# Shaping an antibody Fv against a bacterial carrier domain

A glutamate near the end of the target's last helix stood out in this site: four light-chain side chains converged on it in the starting model. The target was a bacterial carrier domain-containing protein, possibly just one domain of it, and the binder was an antibody Fv. All structures and binding effects here came from computation rather than experiment.

Target sequence: MMTDQAETKLQDIVRAALDLPRDADVTTARQTGLEAWDSLAHVSLMLAIESEFALSIDIADQIHLTSYPAIRHYLEEQGV

Starting design: VH: EVQLVESGGGLVQPGGSLRLSCAASGFTLGNYAVHWVRQAPGKGLEWVARISTYDGSTRYADSVKGRFTISADTSKNTAYLQMNSLRAEDTAVYYCAKRIRDSDSGTRLVWGQGTLVTVSS VL: DIQMTQSPSSLSASVGDRVTITCRASQDISEDDINYLAWYQQKPGKAPKLLIYWADRLQSGVPSRFSGSGSGTDFTLTISSLQPEDFATYYCQQTYEYPYTFGQGTKVEIK

Here is the predicted structure of the unmutated complex.
Amino acid sequence: MMTDQAETKLQDIVRAALDLPRDADVTTARQTGLEAWDSLAHVSLMLAIESEFALSIDIADQIHLTSYPAIRHYLEEQGV
Amino acid sequence: EVQLVESGGGLVQPGGSLRLSCAASGFTLGNYAVHWVRQAPGKGLEWVARISTYDGSTRYADSVKGRFTISADTSKNTAYLQMNSLRAEDTAVYYCAKRIRDSDSGTRLVWGQGTLVTVSS
Amino acid sequence: DIQMTQSPSSLSASVGDRVTITCRASQDISEDDINYLAWYQQKPGKAPKLLIYWADRLQSGVPSRFSGSGSGTDFTLTISSLQPEDFATYYCQQTYEYPYTFGQGTKVEIK
Repeated sequence: MMTDQAETKLQDIVRAALDLPRDADVTTARQTGLEAWDSLAHVSLMLAIESEFALSIDIADQIHLTSYPAIRHYLEEQGV
Repeated sequence: EVQLVESGGGLVQPGGSLRLSCAASGFTLGNYAVHWVRQAPGKGLEWVARISTYDGSTRYADSVKGRFTISADTSKNTAYLQMNSLRAEDTAVYYCAKRIRDSDSGTRLVWGQGTLVTVSS
Repeated sequence: DIQMTQSPSSLSASVGDRVTITCRASQDISEDDINYLAWYQQKPGKAPKLLIYWADRLQSGVPSRFSGSGSGTDFTLTISSLQPEDFATYYCQQTYEYPYTFGQGTKVEIK
């Protein structure tokens, strides 16, 4: 599990990329259940994650990172 | 050339201490975690610890909790494993491993060549 | 902790053979169609080398004769046509939750 500090950063990034309110609960967000999470928002989200955490995410992997839990697990696996 | 080089292994008596180093060259440690993985002679791999260089958070295997401390010094481009209260079952080759960015191939996992720790009376 | 069990512990094979190695996790190691399972190759006196991540994704630079499959708790590494350089020990590892445990290893020997 990520630290509270790192997870707060991730949640803020998700809210910003998906144009959600600052108080939105994003911890269960999924692309299939959220109209704001369209193709363009997904690209923006992936770029913002790469920038904040200084990572490189292969395009082939990015297409599977379509929920908050999946993104969090990925970041934990990469060592964030 | 990109390398991780472990050092600090040796022979130590039970109850003793050693500090292992994992020096990076050809790249900076960055935000990907540094892991320690050990392998007892003739045995399989055992994950030991990791440190995030993003925020310094740490994780440990239960077998080493309270005895081992992982740390990193980004100014020296080096991670460390402080091993205290060593036991015979800690005898192993210790590897460090870290994922790096590689502009030609995305990311890849780099391992050092290992350093041998022998805990024996 | 998630226990990883490999089978067989060793096998003998000839160059050109199809080889399969299995790995079973003590609990589901998936999230949203991602299976957090890696395969490594290790030769004597050398550090491990990552072959496959997320159960079926081939790491860059790894020959296409290596493939991975499976989901949930049951996973397989396949070498479609064994080459002389493939005689080694193979380990699975779950990266679903810490501690990131390894299987016991499978030694592939020349027949």

Numbering is sequential along each chain, with no antibody scheme applied. Binder residues carry VH or VL, and residues with no prefix belong to the target.

That glutamate was E77, met by VL Y36, VL W54, VL T95 and VL Y100. VL also reached R30, D61, H64 and H73, while VH covered E52 to S56 and both ends of the target chain. Each step mutated the best design so far, the incumbent, and was compared with it.

## Step 1: VL Y96->Q and VL Y98->R

This CDR-L3 pair was predicted to be very harmful, and the starting design remained the incumbent. VL Y96 had packed on H73, whereas the glutamine made only a backbone hydrogen bond to it. VL position 98 stayed peripheral, with the arginine grazing M1 and E76. VL W54 lost its hydrogen bond to E77 and VL T95 its packing there, so a loosened hold on that glutamate may explain the drop.

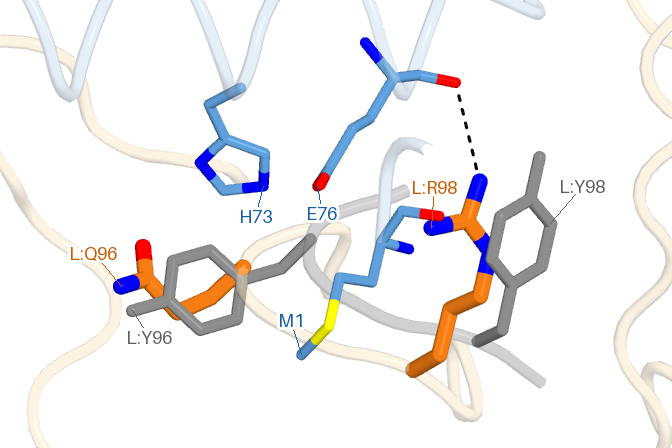
VL Y96->Q and VL Y98->R near M1, H73 and E76, with old side chains in gray, new ones in orange and target residues in blue. The close-ups each come from a single predicted structure, whose polar contacts are dashed; only those that persist from model to model count as bonds in the text.

## Step 2: VH Y54->L and VL Y96->L

The two leucines made a much poorer predicted binder and were discarded. In CDR-H2, VH Y54 had packed on A6, F53 and V80 while hydrogen bonding to E52. Leucine, shorter and without a hydroxyl, kept only V80. VL L96 still packed on H73 and added a backbone hydrogen bond, which made the VH mutation the likelier cause, though it was not isolated.

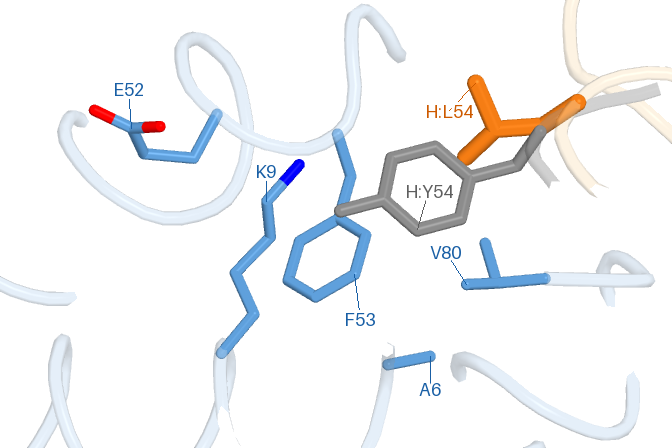
VH Y54->L beside A6, K9, E52, F53 and V80.

## Step 3: VH D55->L

On its own, VH D55->L came out far behind in the prediction and was dropped. The CDR-H2 aspartate had hydrogen bonded to T3. Leucine cannot do so and lay against Q5 instead, while neighboring VH Y54 lost its packing on A6. This edge of the site seemed to suit a small polar group better than a hydrocarbon.

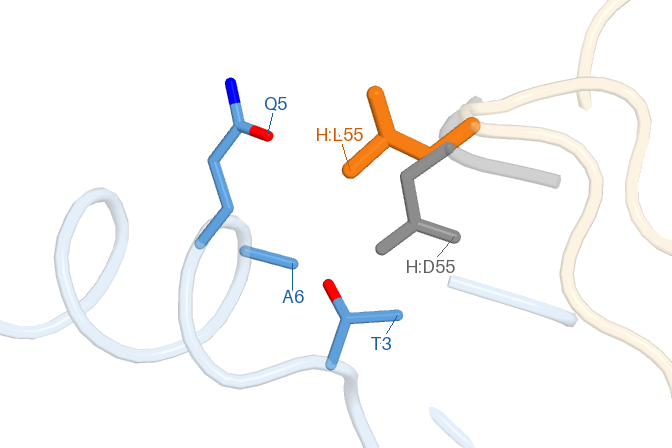
VH D55->L with T3, Q5 and A6.

## Step 4: VH D55->F and VL Y36->S

The prediction put this variant far behind, so it was rejected. Phenylalanine removed the group that had bonded to T3, and serine removed the CDR-L1 ring that had covered H73 and E77. Either loss could have mattered, but the complex could not be modelled reliably enough to read new contacts.

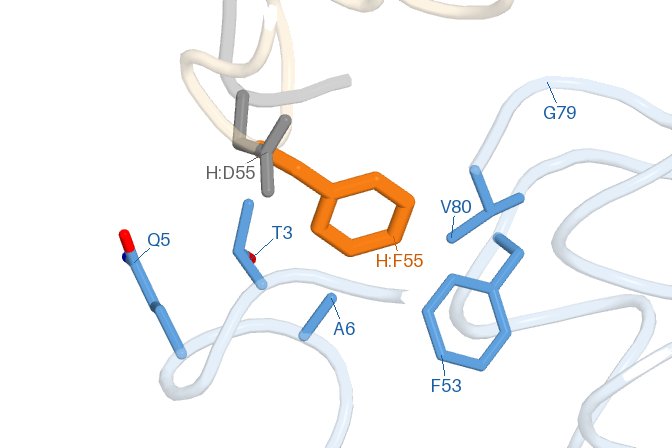
VH D55->F laid onto the earlier design's pose, near T3, Q5, A6, F53, G79 and V80.

## Step 5: VH Y32->T and VH Y54->L

Replacing both tyrosines was predicted to be harmful, and the incumbent stood. VH Y32, in CDR-H1, had packed on L55 and Q78 and hydrogen bonded to the backbone of S56. Threonine reached only Q78, and VH L54 merely brushed F53 and V80. Each tyrosine had joined separate stretches of the target, a job the shorter side chains apparently could not do.

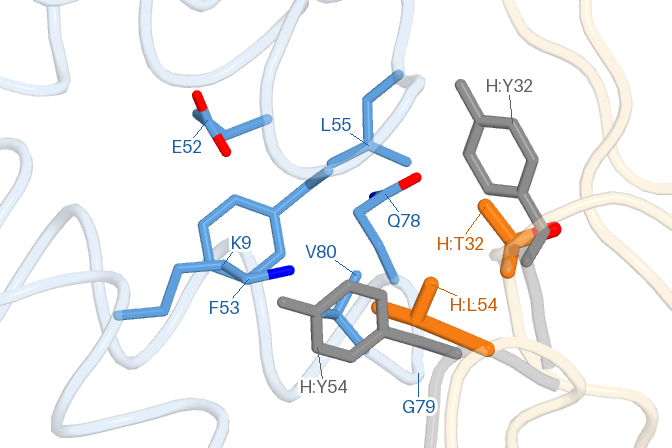
VH Y32->T and VH Y54->L among E52, F53, L55, Q78 and V80.

## Step 6: VL Y96->A

VL Y96->A was predicted to be harmless, but brought no gain and was not kept. Alanine gave up nearly all the packing on H73, while VL T95 gained a backbone hydrogen bond to that histidine. The ring therefore looked dispensable, and its loss alone was unlikely to explain steps 1 and 2.

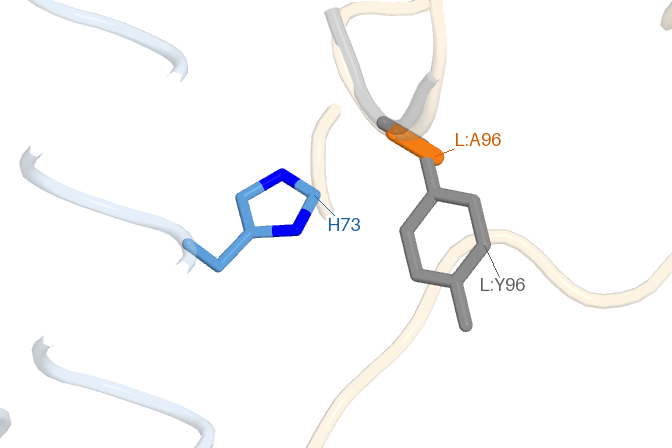
VL Y96->A next to H73.

## Step 7: VH L29->S and VH L109->M

These mutations gave a better predicted binder, which became the incumbent. Neither position, in CDR-H1 and CDR-H3 respectively, had a lasting target contact before or after. Elsewhere, VH N31 gained a backbone-to-backbone hydrogen bond with A54, and VH R101 a salt bridge with D58. The loops may have settled differently, but neither mutation could be credited separately.

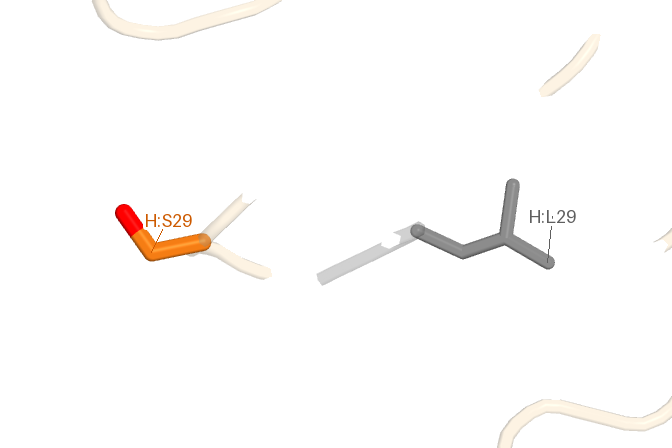
VH L29->S, with the old binder laid onto the new pose and no target residue close enough to draw.

## Step 8: VH R50->T and VL Y53->E

The pair fell behind in the prediction and was set aside. VH R50, in CDR-H2, had lightly touched E76, G79 and V80, and threonine held no steady contact. The framework residue VL Y53 had packed on and hydrogen bonded to D61. Glutamate lost both contacts and brought a negative charge near E77, a plausible source of repulsion. VH Y32 and VH A33 also lost hydrogen bonds to the target backbone.

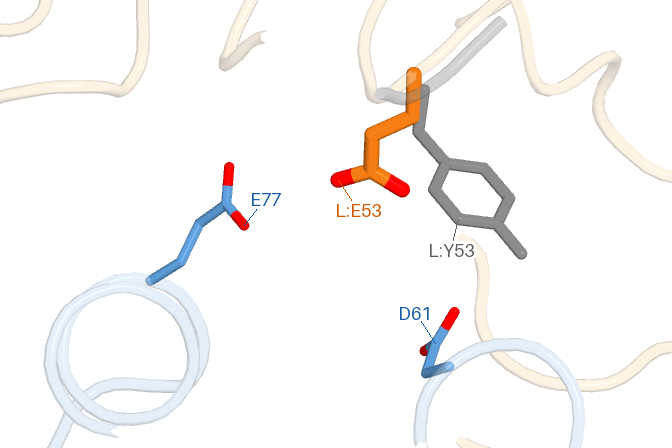
VL Y53->E with D61 and E77.

## Step 9: VH T107->I and VL E31->K

A far poorer predicted binder resulted, and neither mutation was retained. VH T107, in CDR-H3, had only skimmed S56, D58 and Q78, and isoleucine lost even that. VL E31, in CDR-L1, had packed on P69 and A70; lysine kept P69 but put a positive charge near R72. The salt bridge from VH R101 to D58 also disappeared. Repulsion may have contributed, a reminder that an acidic surface can have basic edges.

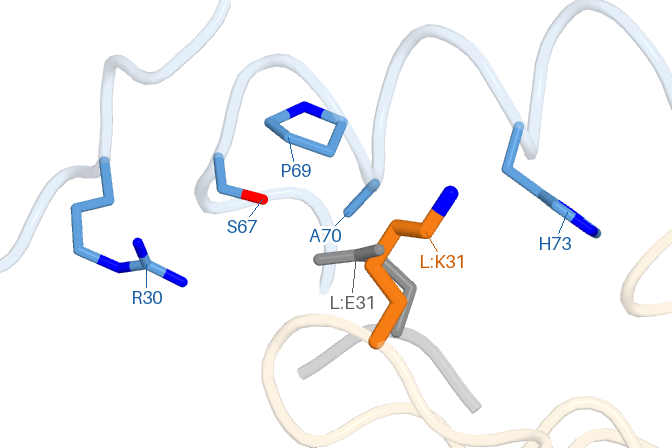
VL E31->K near R30, S67, P69, A70 and H73.

## Step 10: VL Y36->F

VL Y36->F was predicted to be helpful and joined the incumbent. Phenylalanine packed on H73 and E77 just as tyrosine had, and the salt bridge from VH R101 to D58 was lost, so the contacts did not explain the gain. One possibility is that the hydroxyl, which had no hydrogen bond to the target, had been costly to bury.

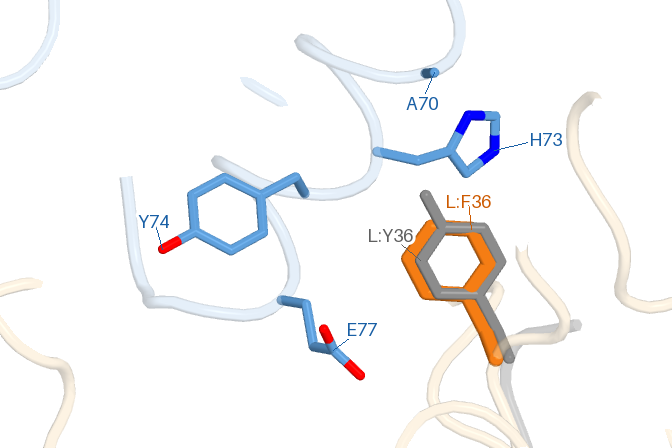
VL Y36->F against A70, H73, Y74 and E77.

## Step 11: VH R50->I and VH D55->Q

This CDR-H2 combination came out behind in the prediction and went no further. VH I50 grazed only G79, where arginine had also reached V80. VH Q55 kept the hydrogen bond to T3 and added one to Q5, but other VH residues lost packing on L55, Q78 and G79. The extra bond evidently did not compensate, and which mutation was responsible remained open.

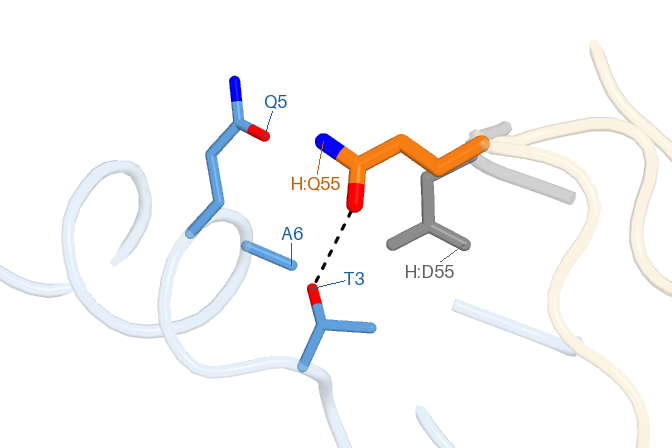
VH D55->Q beside T3, Q5 and A6.

## Step 12: VH G106->P and VL Y100->K

Together these were harmless in the prediction, leaving the incumbent in place. In CDR-H3, proline made the same faint contact with D58 as glycine, although VH T107 gained hydrogen bonds to that aspartate. In CDR-L3, VL Y100 had by now only glancing contact with E76 and E77, and lysine hydrogen bonded to the E77 backbone. It formed no salt bridge, which may be why its charge brought no evident benefit.

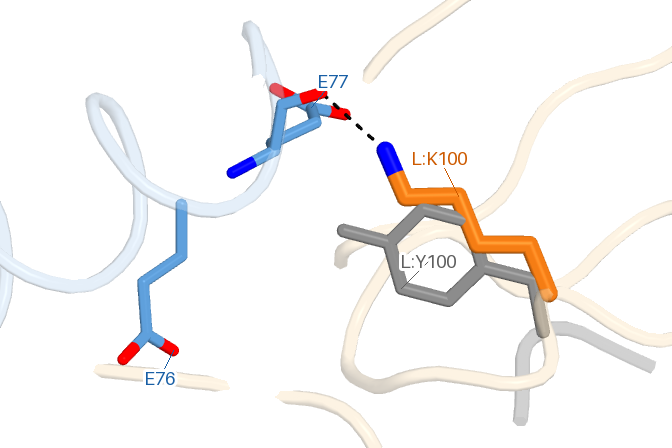
VL Y100->K near E76 and E77.

## Step 13: VL Y98->N

The prediction came out level for VL Y98->N, and it was not adopted. The tyrosine had just brushed M1 and E76, and asparagine made no lasting contact. Since VL positions 96 and 98 had each tolerated a smaller residue, the penalty in step 1 probably arose from the particular replacements or their combination.

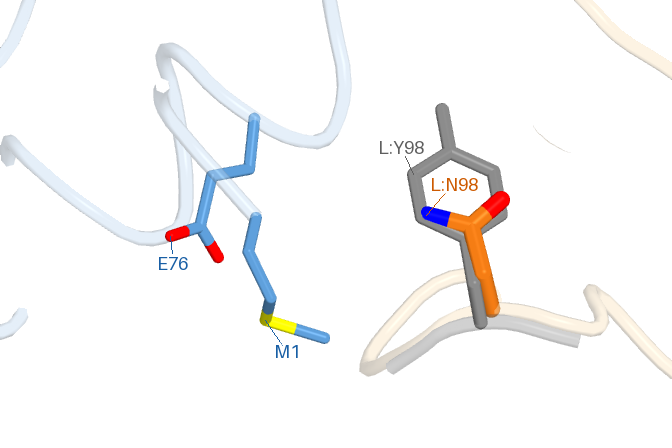
VL Y98->N with M1 and E76.

## Step 14: VL F36->Y and VL T95->S

These two small changes were predicted to be very harmful and were discarded. VL Y36 still packed on H73 and E77, and VL S95, in CDR-L3, kept threonine's hydrogen bond and packing with E77. Only VL Y53 lost a contact, its packing on D61, which hardly accounted for so large a drop. Undoing step 10 probably cost something, and the missing threonine methyl may have added to it.

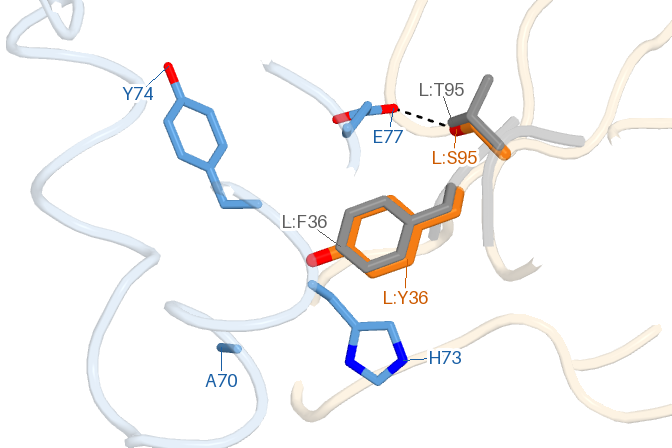
VL F36->Y and VL T95->S by A70, H73, Y74 and E77.

## Step 15: VH R101->E and VH G106->K

The CDR-H3 pair came out ahead in the prediction, and both mutations entered the incumbent. VH R101 had packed on S56; glutamate kept that packing and added a hydrogen bond. VH G106 had scarcely reached D58, whereas lysine packed on it and formed a salt bridge. The loop's positive charge had in effect moved to a position that seemed better placed for the aspartate, though the two gains could not be weighed separately.

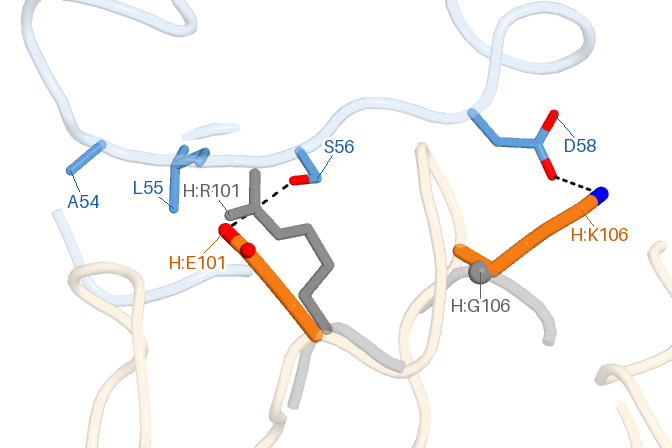
VH R101->E and VH G106->K along A54, L55, S56 and D58.

## Step 16: VH S52->Q and VL Y53->E

This variant was a much poorer predicted binder, so the incumbent held. VH S52, in CDR-H2, had hydrogen bonded to the backbone of G79. The longer glutamine packed on G79 and V80 instead, and VH Y54 lost V80, suggesting crowding. As in step 8, VL E53 gave up D61 and sat near the like charge of E77. The salt bridge from VH K106 to D58 also broke.

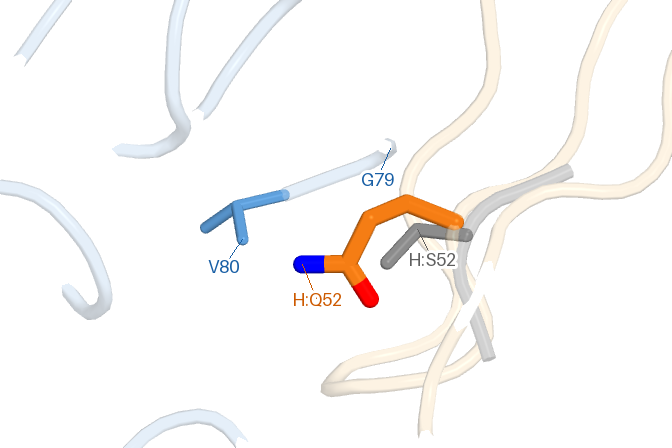
VH S52->Q at G79 and V80.

## Step 17: VH A33->F and VL F36->E

The prediction placed this pair far behind, and it was rejected. No dependable pose emerged, so only the old contacts offered clues. VH A33, in CDR-H1, had sat against G79 with its backbone bonded to that of Q78, probably leaving little room for a ring. VL F36 had packed on H73, Y74 and E77, where glutamate would set one acid beside another.

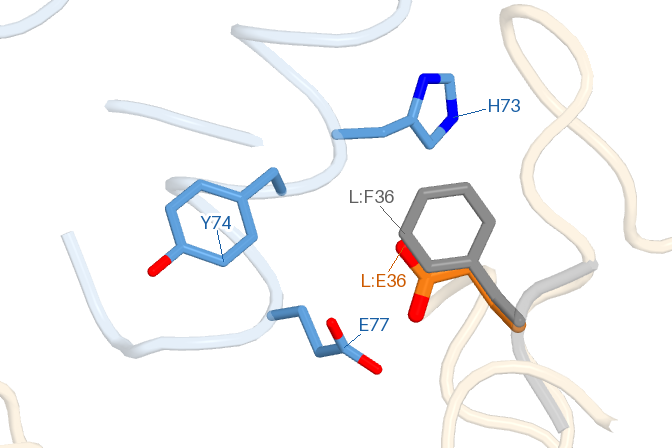
VL F36->E laid onto the earlier design's pose, with H73, Y74 and E77.

## Step 18: VH Y32->L and VL F36->Y

These mutations were predicted to be strongly harmful and were not kept. VH L32 preserved the packing on L55 and Q78 but could not hydrogen bond to the S56 backbone. VL Y36 held H73 and E77 but lost Y74. Hydrogen bonds from VH N31 to the F53 backbone and from VH R99 to Q78 vanished too. Losing a bonded hydroxyl and regaining an unpartnered one may both have hurt.

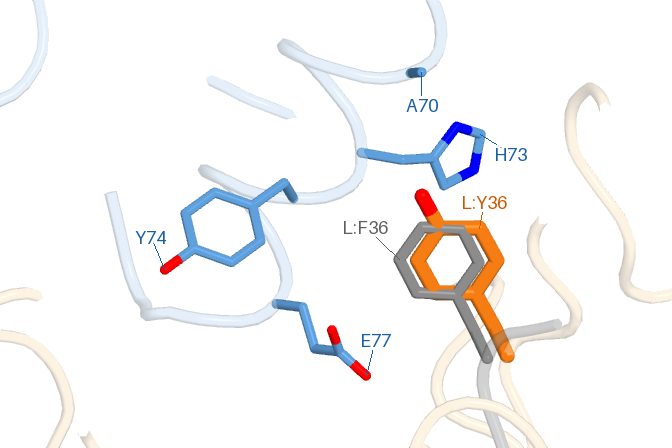
VL F36->Y facing A70, H73, Y74 and E77.

## The resulting design

The best design came from step 15 and carried VH L29->S, VH R101->E, VH G106->K, VH L109->M and VL Y36->F. It was a far better predicted binder than the start, with a confidently modelled interface.

Final design: VH: EVQLVESGGGLVQPGGSLRLSCAASGFTSGNYAVHWVRQAPGKGLEWVARISTYDGSTRYADSVKGRFTISADTSKNTAYLQMNSLRAEDTAVYYCAKRIEDSDSKTRMVWGQGTLVTVSS VL: DIQMTQSPSSLSASVGDRVTITCRASQDISEDDINFLAWYQQKPGKAPKLLIYWADRLQSGVPSRFSGSGSGTDFTLTISSLQPEDFATYYCQQTYEYPYTFGQGTKVEIK

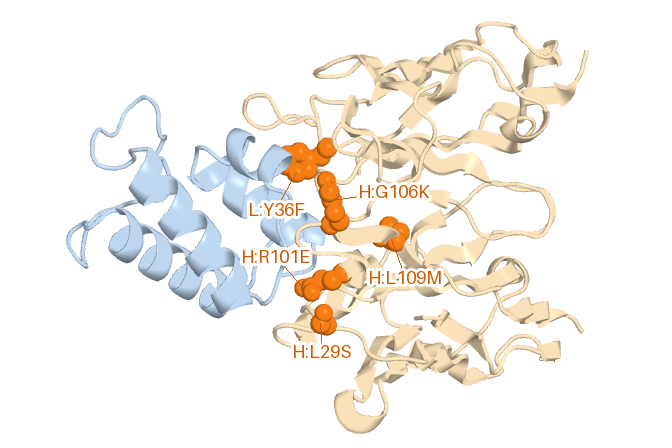
The whole final complex, with the target in pale blue, the binder in pale orange and side chains that differ from the start as orange spheres.

## What this target wants

Around E77, the predictions favored phenylalanine at VL 36, packed on H73, Y74 and E77, with VL W54 and VL T95 supplying hydrogen bonds to the glutamate. The best model also held D61 through VL Y53 and VL R57, and R30 through VL D32.

On VH, they favored tyrosines at 32 and 54 that both packed and hydrogen bonded, small residues at 33 and 52 against Q78 and G79, and aspartate at 55 facing T3. In CDR-H3, they favored glutamate at VH 101 for S56 together with lysine at VH 106 for D58. The indirect pairing of VH S29 and VH M109 also helped, while the rings at VL 96 and VL 98 each looked dispensable.

The predictions argued against a hydrophobic residue at VH 55. On the less direct evidence of paired mutations, they also disfavored acids at VL 36 or VL 53 near E77, lysine at VL 31 near R72, bulk against G79, shortening VH Y32 or VH Y54, and replacing VH R50, which formed a salt bridge with E76 in the final model.